The target was Protein C10 from Bemisia tabaci.

Target sequence: MGDSSTFDVETAKAALMDILEAFEKHEQAPKLEQAKKNCGNDMLKTMQYVFPILVQIQMDVIKKYGFSDDRKGIVQFTQEIKVLEQEDETIMNLHGQIRSYFMPPINITNEALL

Starting nanobody (VHH), numbered sequentially along the chain: QVQLVETGGGSVQAGDSLTLSCAASERNFSTVFMGWYRQVPGKEREPVAALIVELGLANYADSVEGRFTISRDNAKNTMYLRMSSLKPEDTAVYYCAALLEDRSGTMSRYWGQGTQVTVSS

Here is the predicted structure of the unmutated complex.
Amino acid sequence: MGDSSTFDVETAKAALMDILEAFEKHEQAPKLEQAKKNCGNDMLKTMQYVFPILVQIQMDVIKKYGFSDDRKGIVQFTQEIKVLEQEDETIMNLHGQIRSYFMPPINITNEALL
Amino acid sequence: QVQLVETGGGSVQAGDSLTLSCAASERNFSTVFMGWYRQVPGKEREPVAALIVELGLANYADSVEGRFTISRDNAKNTMYLRMSSLKPEDTAVYYCAALLEDRSGTMSRYWGQGTQVTVSS
């Protein structure tokens, strides 16, 4: 119970879904797609070339939910999601999907193929 | 210039624990991302654990989830990989890697030299 009561589980789900949609529909989505192709499953390259684009898209989305549209806002947003995902499996799943853009599945071959 | 130095490797028995350390030789950089990779002879280097420093987000390979923990000591600018419940399959050369940002905003990728971890049954 605190000042963050207005960013509840349902609002967080909406924000996370908006972020995932924006990764495909934002004006920078073509740049994002090209960078992902260039980096493949290389985590270091992904952090160097993909991460800045993902952060910019996220900043544009989260400002609609009351966060500042800068690095501080992304950090605060992420911390609130980390708290909520401990108690809600849908938030955990959505956040995991967002994380897969920054940190491709480390054992990419372990899903269906291992 | 910047060098990443791994320490803490060695030989242990299955079920043991071991902690690897990774330190950067230079302090004029901001660490954006840190990770651990491993390589078994004859195979490509594979990621094991990763940390996005600013966001505090960690991720792990499924094969080590629940057994390995990546962490960072901000005061020492040192990254750690705590490995518990070690298995013979964890035998590999372990490398740390980092994405560092200099004062001009330029990001560069760095690899350590590797440290051997051997787990006997």

All structures and binding effects here were computed rather than measured, so they may be mistaken.

The first trial, Phe33Val/Leu57Ile/Met107Leu, gave a large predicted loss against the starting design, which remained the baseline. The binder's Phe33 (CDR1) had rested on target Met43, Leu44 and Met47, Leu57 (CDR2) on target Thr78, Lys82 and Arg99, and Met107 (CDR3) on target Gln48. The variant could not be placed reliably, but valine may have been too small to cover the hydrophobic patch under the ring.

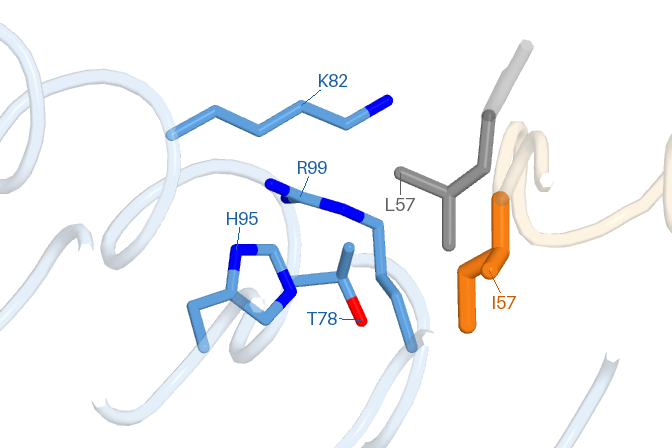
Leu57Ile near target Thr78, Lys82, His95 and Arg99, with the old side chain gray, the new one orange and target residues blue. In every panel, a dashed line is a polar contact in that particular model; a bond that most other predictions lack is treated as absent in the text.

Met34Val/Met107Leu produced a predicted gain and became the baseline. Neither residue at binder position 34 (CDR1) touched the target consistently, and Leu107 kept the backbone hydrogen bond to target Gln48 while giving up methionine's packing there. These contacts did not explain the improvement.

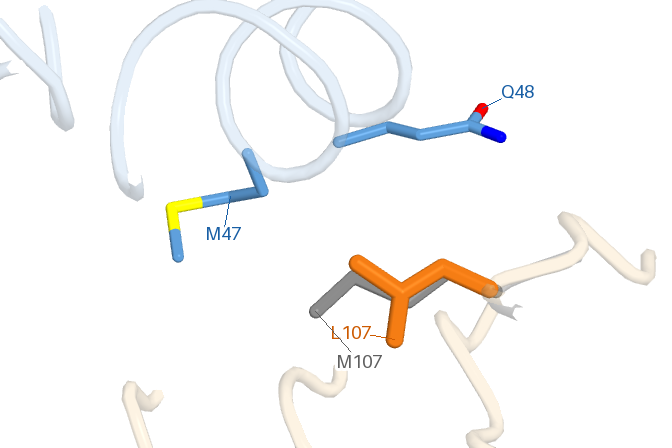
Met107Leu beside target Met47 and Gln48.

Ile52Phe/Leu99Ile was dropped after a large predicted loss. The binder's Ile52 (CDR2) had nestled among target Met47, Phe51, Phe102 and Met103, and Leu99 (CDR3) against target Met47 and Gln48. No dependable model of the complex emerged. A bulky ring may have overfilled the space that isoleucine occupied.

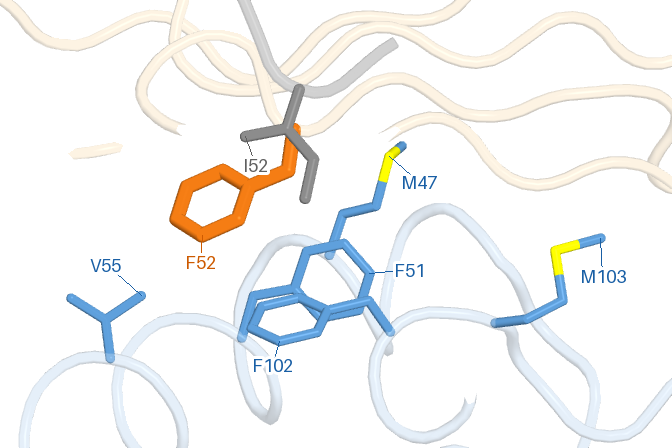
Ile52Phe among target Met47, Phe51, Phe102 and Met103.

A large predicted loss also followed Ala50Leu/Ala58His/Asn59Leu, all in CDR2. The binder shifted: Leu50 met target Phe51 and Met103 instead of Met43, and His58 made no lasting contact. Leu59 lay against target Arg99, Phe102 and Met103, but could not reproduce asparagine's hydrogen bond to the Met103 backbone. The binder's Phe33 left target Met43 and Leu44, and its Ile52 left target Met47, so the added hydrophobic contacts apparently came at the expense of the original fit.

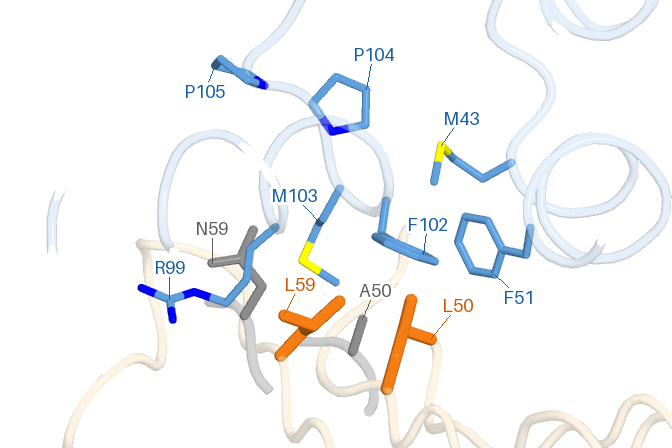
Asn59Leu and Ala50Leu with target Met43, Phe51, Arg99, Phe102 and Met103.

With Phe33Tyr/Leu107Glu, the predicted loss was large. The binder moved, leaving Tyr33 on target Met47 and Phe51, away from Met43 and Leu44. Glu107 only grazed target Gln48, without the backbone hydrogen bond, and the bond from the binder's Gly56 backbone to target Lys82 disappeared too. Either the new hydroxyl or the new charge could have disturbed this largely nonpolar surface.

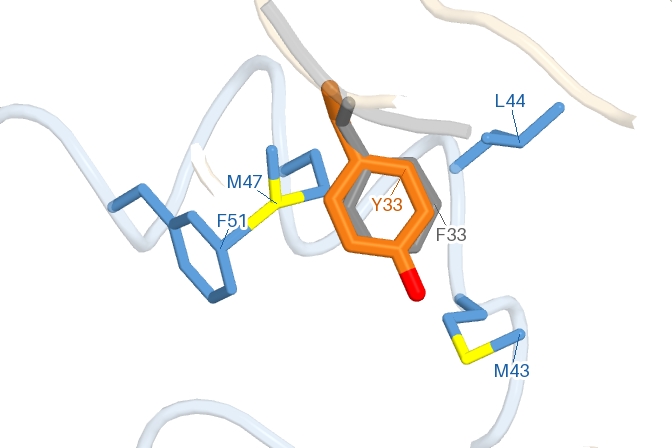
Phe33Tyr with target Met43, Leu44, Met47 and Phe51.

Gly56Leu/Asn59Phe/Arg109His led to a large predicted loss. All three original residues had made hydrogen bonds: Gly56 to target Lys82, Asn59 to the target's Met103 backbone, and Arg109 (CDR3) to target Gln48. The variant's placement was uncertain, but phenylalanine cannot supply asparagine's side-chain bond, and histidine has less reach than arginine.

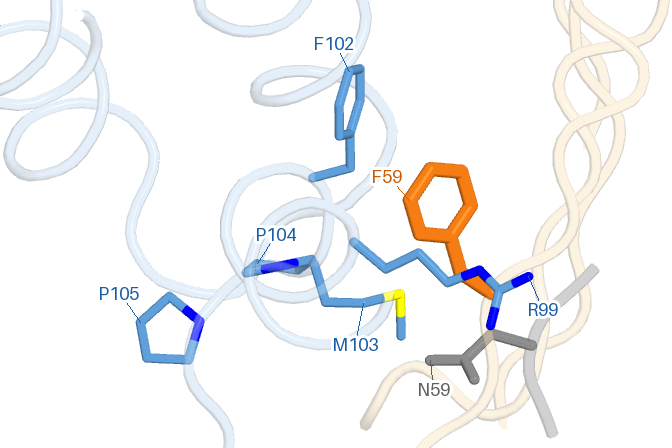
Asn59Phe beside target Arg99, Phe102, Met103, Pro104 and Pro105.

Phe33Trp/Ala58Met/Leu99Gln likewise brought a large predicted loss, with no credible bound arrangement. The binder's Ala58 had only brushed the target, whereas its Phe33 and Leu99 both leaned on target Met47. A larger ring and a polar amide may have suited that shared hydrophobic site poorly.

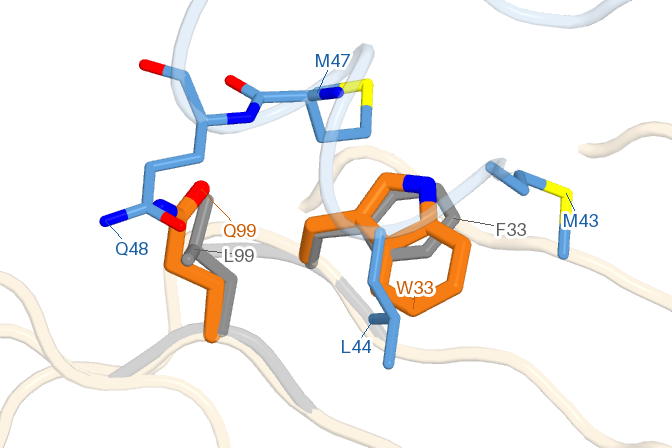
Phe33Trp and Leu99Gln laid onto the earlier design's pose, with target Met43, Leu44, Met47 and Gln48.

For Phe33Tyr/Asn59Gly, the result was a large predicted loss, and the binding position could not be established. Tyrosine added a hydroxyl to the ring that had covered target Met43, Leu44 and Met47, while glycine removed the side chain that had bonded to the target's Met103 backbone. Either could have been responsible.

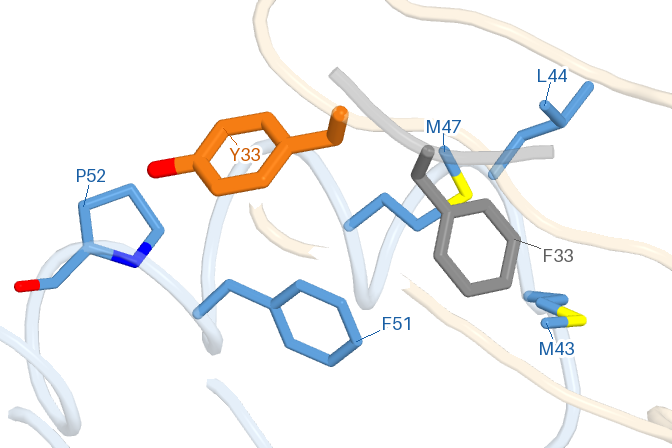
Phe33Tyr near target Met43, Leu44, Met47, Phe51 and Pro52.

Ala58Thr/Ser108Thr left predicted binding essentially unchanged and was not adopted. Thr58 skimmed target Met103, much as alanine had, and binder position 108 (CDR3) had no persistent contact before or after. Both sites seemed peripheral enough to accept a modest change.

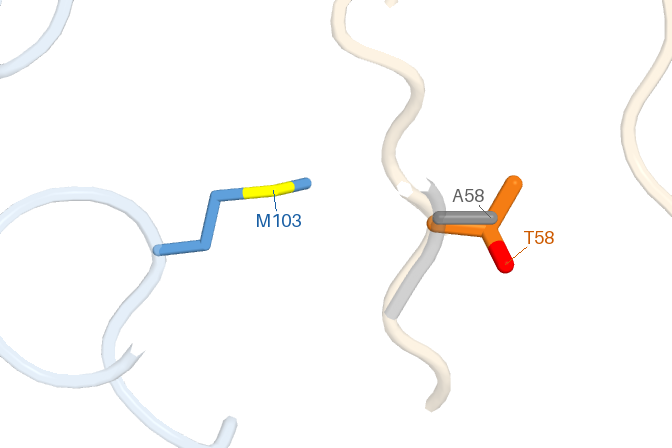
Ala58Thr next to target Met103.

Leu55Trp/Leu99His came out as a large predicted loss. The binder's Leu55 (CDR2) had fitted against target Phe51, Ile74, Val75 and Thr78, and its Leu99 against target Met47 and Gln48. Without a trustworthy model the cause stayed open, though tryptophan's bulk and histidine's polarity were both plausible.

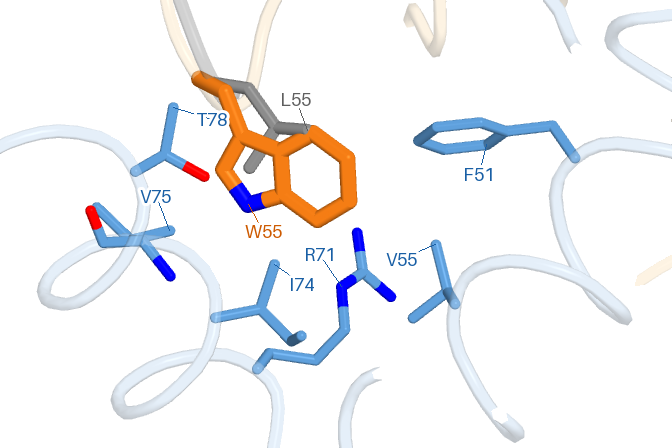
Leu55Trp laid onto the earlier design's pose, with target Phe51, Ile74, Val75 and Thr78.

The trial of Leu57Tyr/Leu99Pro ended in a large predicted loss. Tyr57 kept leucine's contacts with target Thr78 and Arg99, reached Phe102 and hydrogen-bonded to His95. Pro99, however, held only target Met47, and the binder's Pro47 and Arg109 lost target Met43 and Lys45, respectively. Proline's backbone constraint may have outweighed whatever tyrosine added.

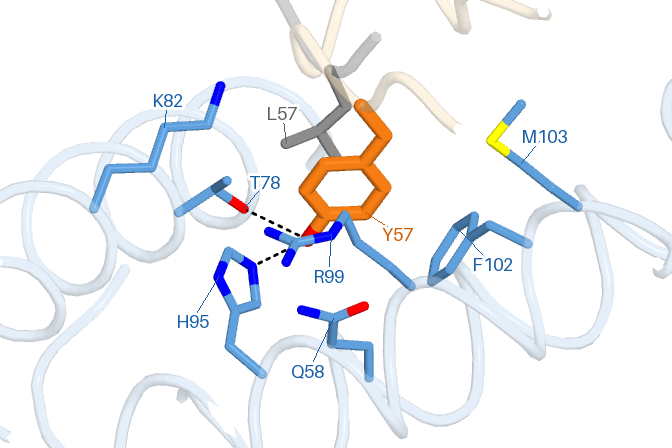
Leu57Tyr with target Thr78, His95, Arg99 and Phe102.

Ile52Glu/Arg109Met incurred a large predicted loss and could not be positioned with confidence. Glutamate put a charge where isoleucine had sat among target Met47, Phe51, Phe102 and Met103, which would probably be costly to bury. Methionine might imitate arginine's packing along target Leu44 and Lys45, but hardly its hydrogen bond to Gln48.

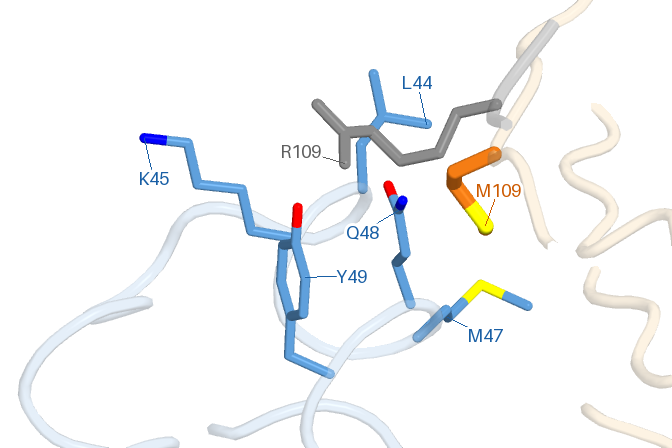
Arg109Met beside target Leu44, Lys45 and Gln48.

Phe33Met/Glu54Leu/Leu55Phe was about neutral in predicted binding, so the baseline stood. Met33 preserved the contacts with target Met43, Leu44 and Met47, suggesting that an aromatic ring was not essential. The binder's new Leu54 traded a salt bridge with target Arg71 for packing against Phe51, Arg71 and Ile74, while the binder's Glu101 took over the bridge. Phe55 reached target Leu54, Val55, Gln58 and Phe102 but left Val75 and Thr78. Meanwhile the binder's Ile52 lost target Phe51, and the exchanges seemingly balanced out.

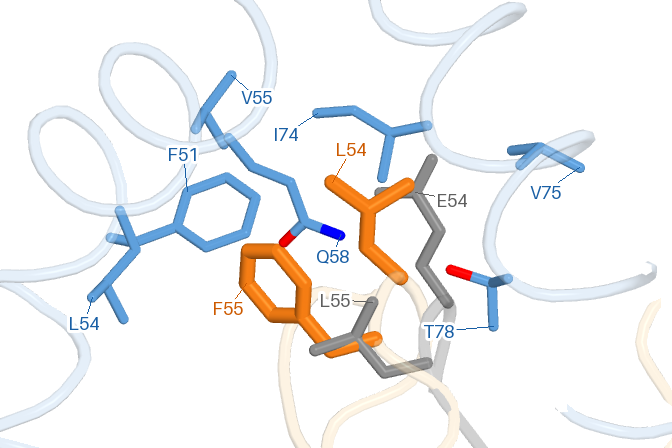
Leu55Phe and Glu54Leu, with the old binder laid onto the new pose, near target Phe51, Val55, Gln58 and Ile74.

Phe33Ile/Glu54Trp registered a large predicted loss and yielded no convincing complex. Isoleucine may have covered target Met43, Leu44 and Met47 less well than the longer phenylalanine or methionine. Tryptophan added bulk and removed the charge paired with target Arg71, although the previous trial suggested that this charge could be spared.

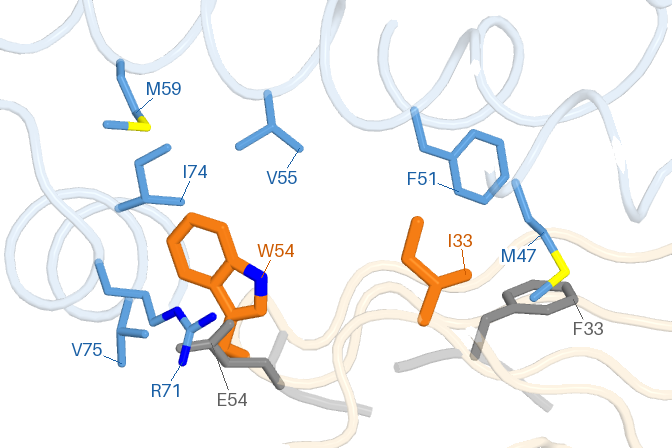
Glu54Trp and Phe33Ile with target Met47, Phe51, Arg71, Ile74 and Val75.

Gly56Glu/Leu57Ile/Leu99Ile delivered a large predicted gain and became the baseline. Glu56 kept the backbone hydrogen bond to target Lys82 and added a salt bridge to it. Ile57 retained target Arg99 and exchanged Thr78 for the hydrophobic Phe102 and Met103, while Ile99 retained target Met47 and exchanged Gln48 for Leu44. The binder's Asn59 also bonded to the target's Pro104 backbone, though its Leu55 lost target Phe51 and Val75. Charge pairing and better-matched packing probably both helped, but no mutation was tested alone. Each isoleucine mutation had appeared in an earlier loss, which now pointed toward their companions, Phe33Val and Ile52Phe.

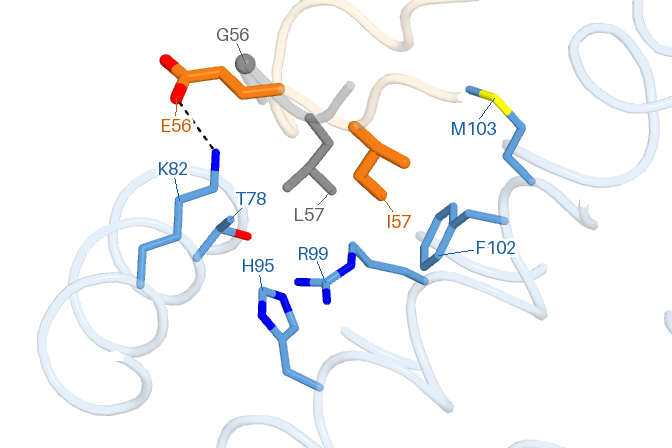
Leu57Ile and Gly56Glu with target Thr78, Lys82, Arg99, Phe102 and Met103.

Glu54Leu/Glu56Asp/Leu107Met showed a predicted loss against that baseline and was discarded. The binder's Leu54 again replaced a salt bridge to target Arg71 with packing. Asp56 still paired with target Lys82 but lacked the backbone hydrogen bond, and the binder's Asn59 lost its bond to target Met103. Met107 kept the backbone bond to target Gln48, with its packing moving from Gln48 to Phe51. The missing polar contacts may have cost more than the new packing returned.

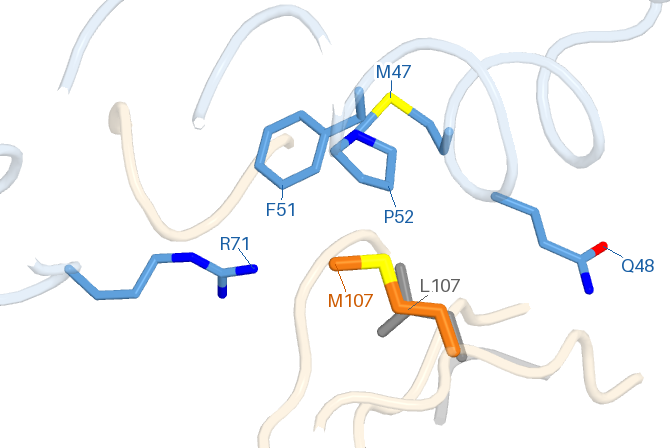
Leu107Met beside target Gln48, Phe51 and Pro52.

The best design overall carried Met34Val/Gly56Glu/Leu57Ile/Leu99Ile/Met107Leu, with a large predicted gain over the start and a confidently modelled interface.

Final sequence: QVQLVETGGGSVQAGDSLTLSCAASERNFSTVFVGWYRQVPGKEREPVAALIVELEIANYADSVEGRFTISRDNAKNTMYLRMSSLKPEDTAVYYCAAILEDRSGTLSRYWGQGTQVTVSS

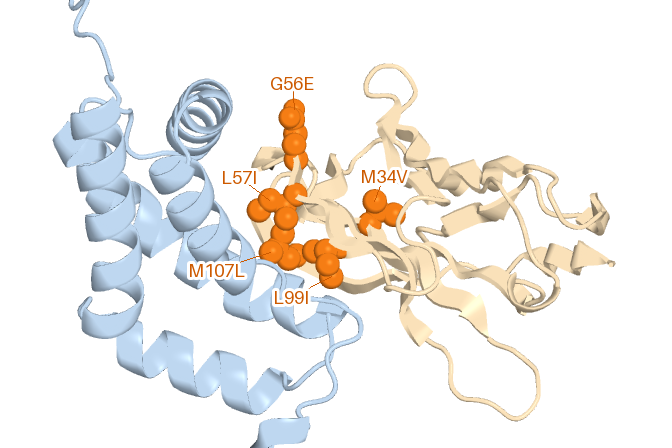
The final complex, with the target pale blue, the binder pale orange and side chains that differ from the start as orange spheres.

The predictions favored close hydrophobic coverage of two target patches. Over Met43, Leu44 and Met47, the binder did best with Phe33 and Ile99, supported by framework Tyr37, Pro47 and Trp111; methionine also appeared tolerable at 33. Around target Phe51, Phe102 and Met103, the favored residues were a small Ala50 and the aliphatic Ile52, Leu55 and Ile57.

Around this core, they favored binder Glu56 for target Lys82, an acid at 54 or 101 for target Arg71, Asn59 for the target backbone at Met103 and Pro104, and Arg109 and the Leu107 backbone for target Gln48. Changes to avoid, each seen only in combination, were valine, isoleucine, tyrosine or tryptophan at 33, a ring or charge at 52, polar residues or proline at 99, and removal of the hydrogen-bonding side chains at 59 and 109.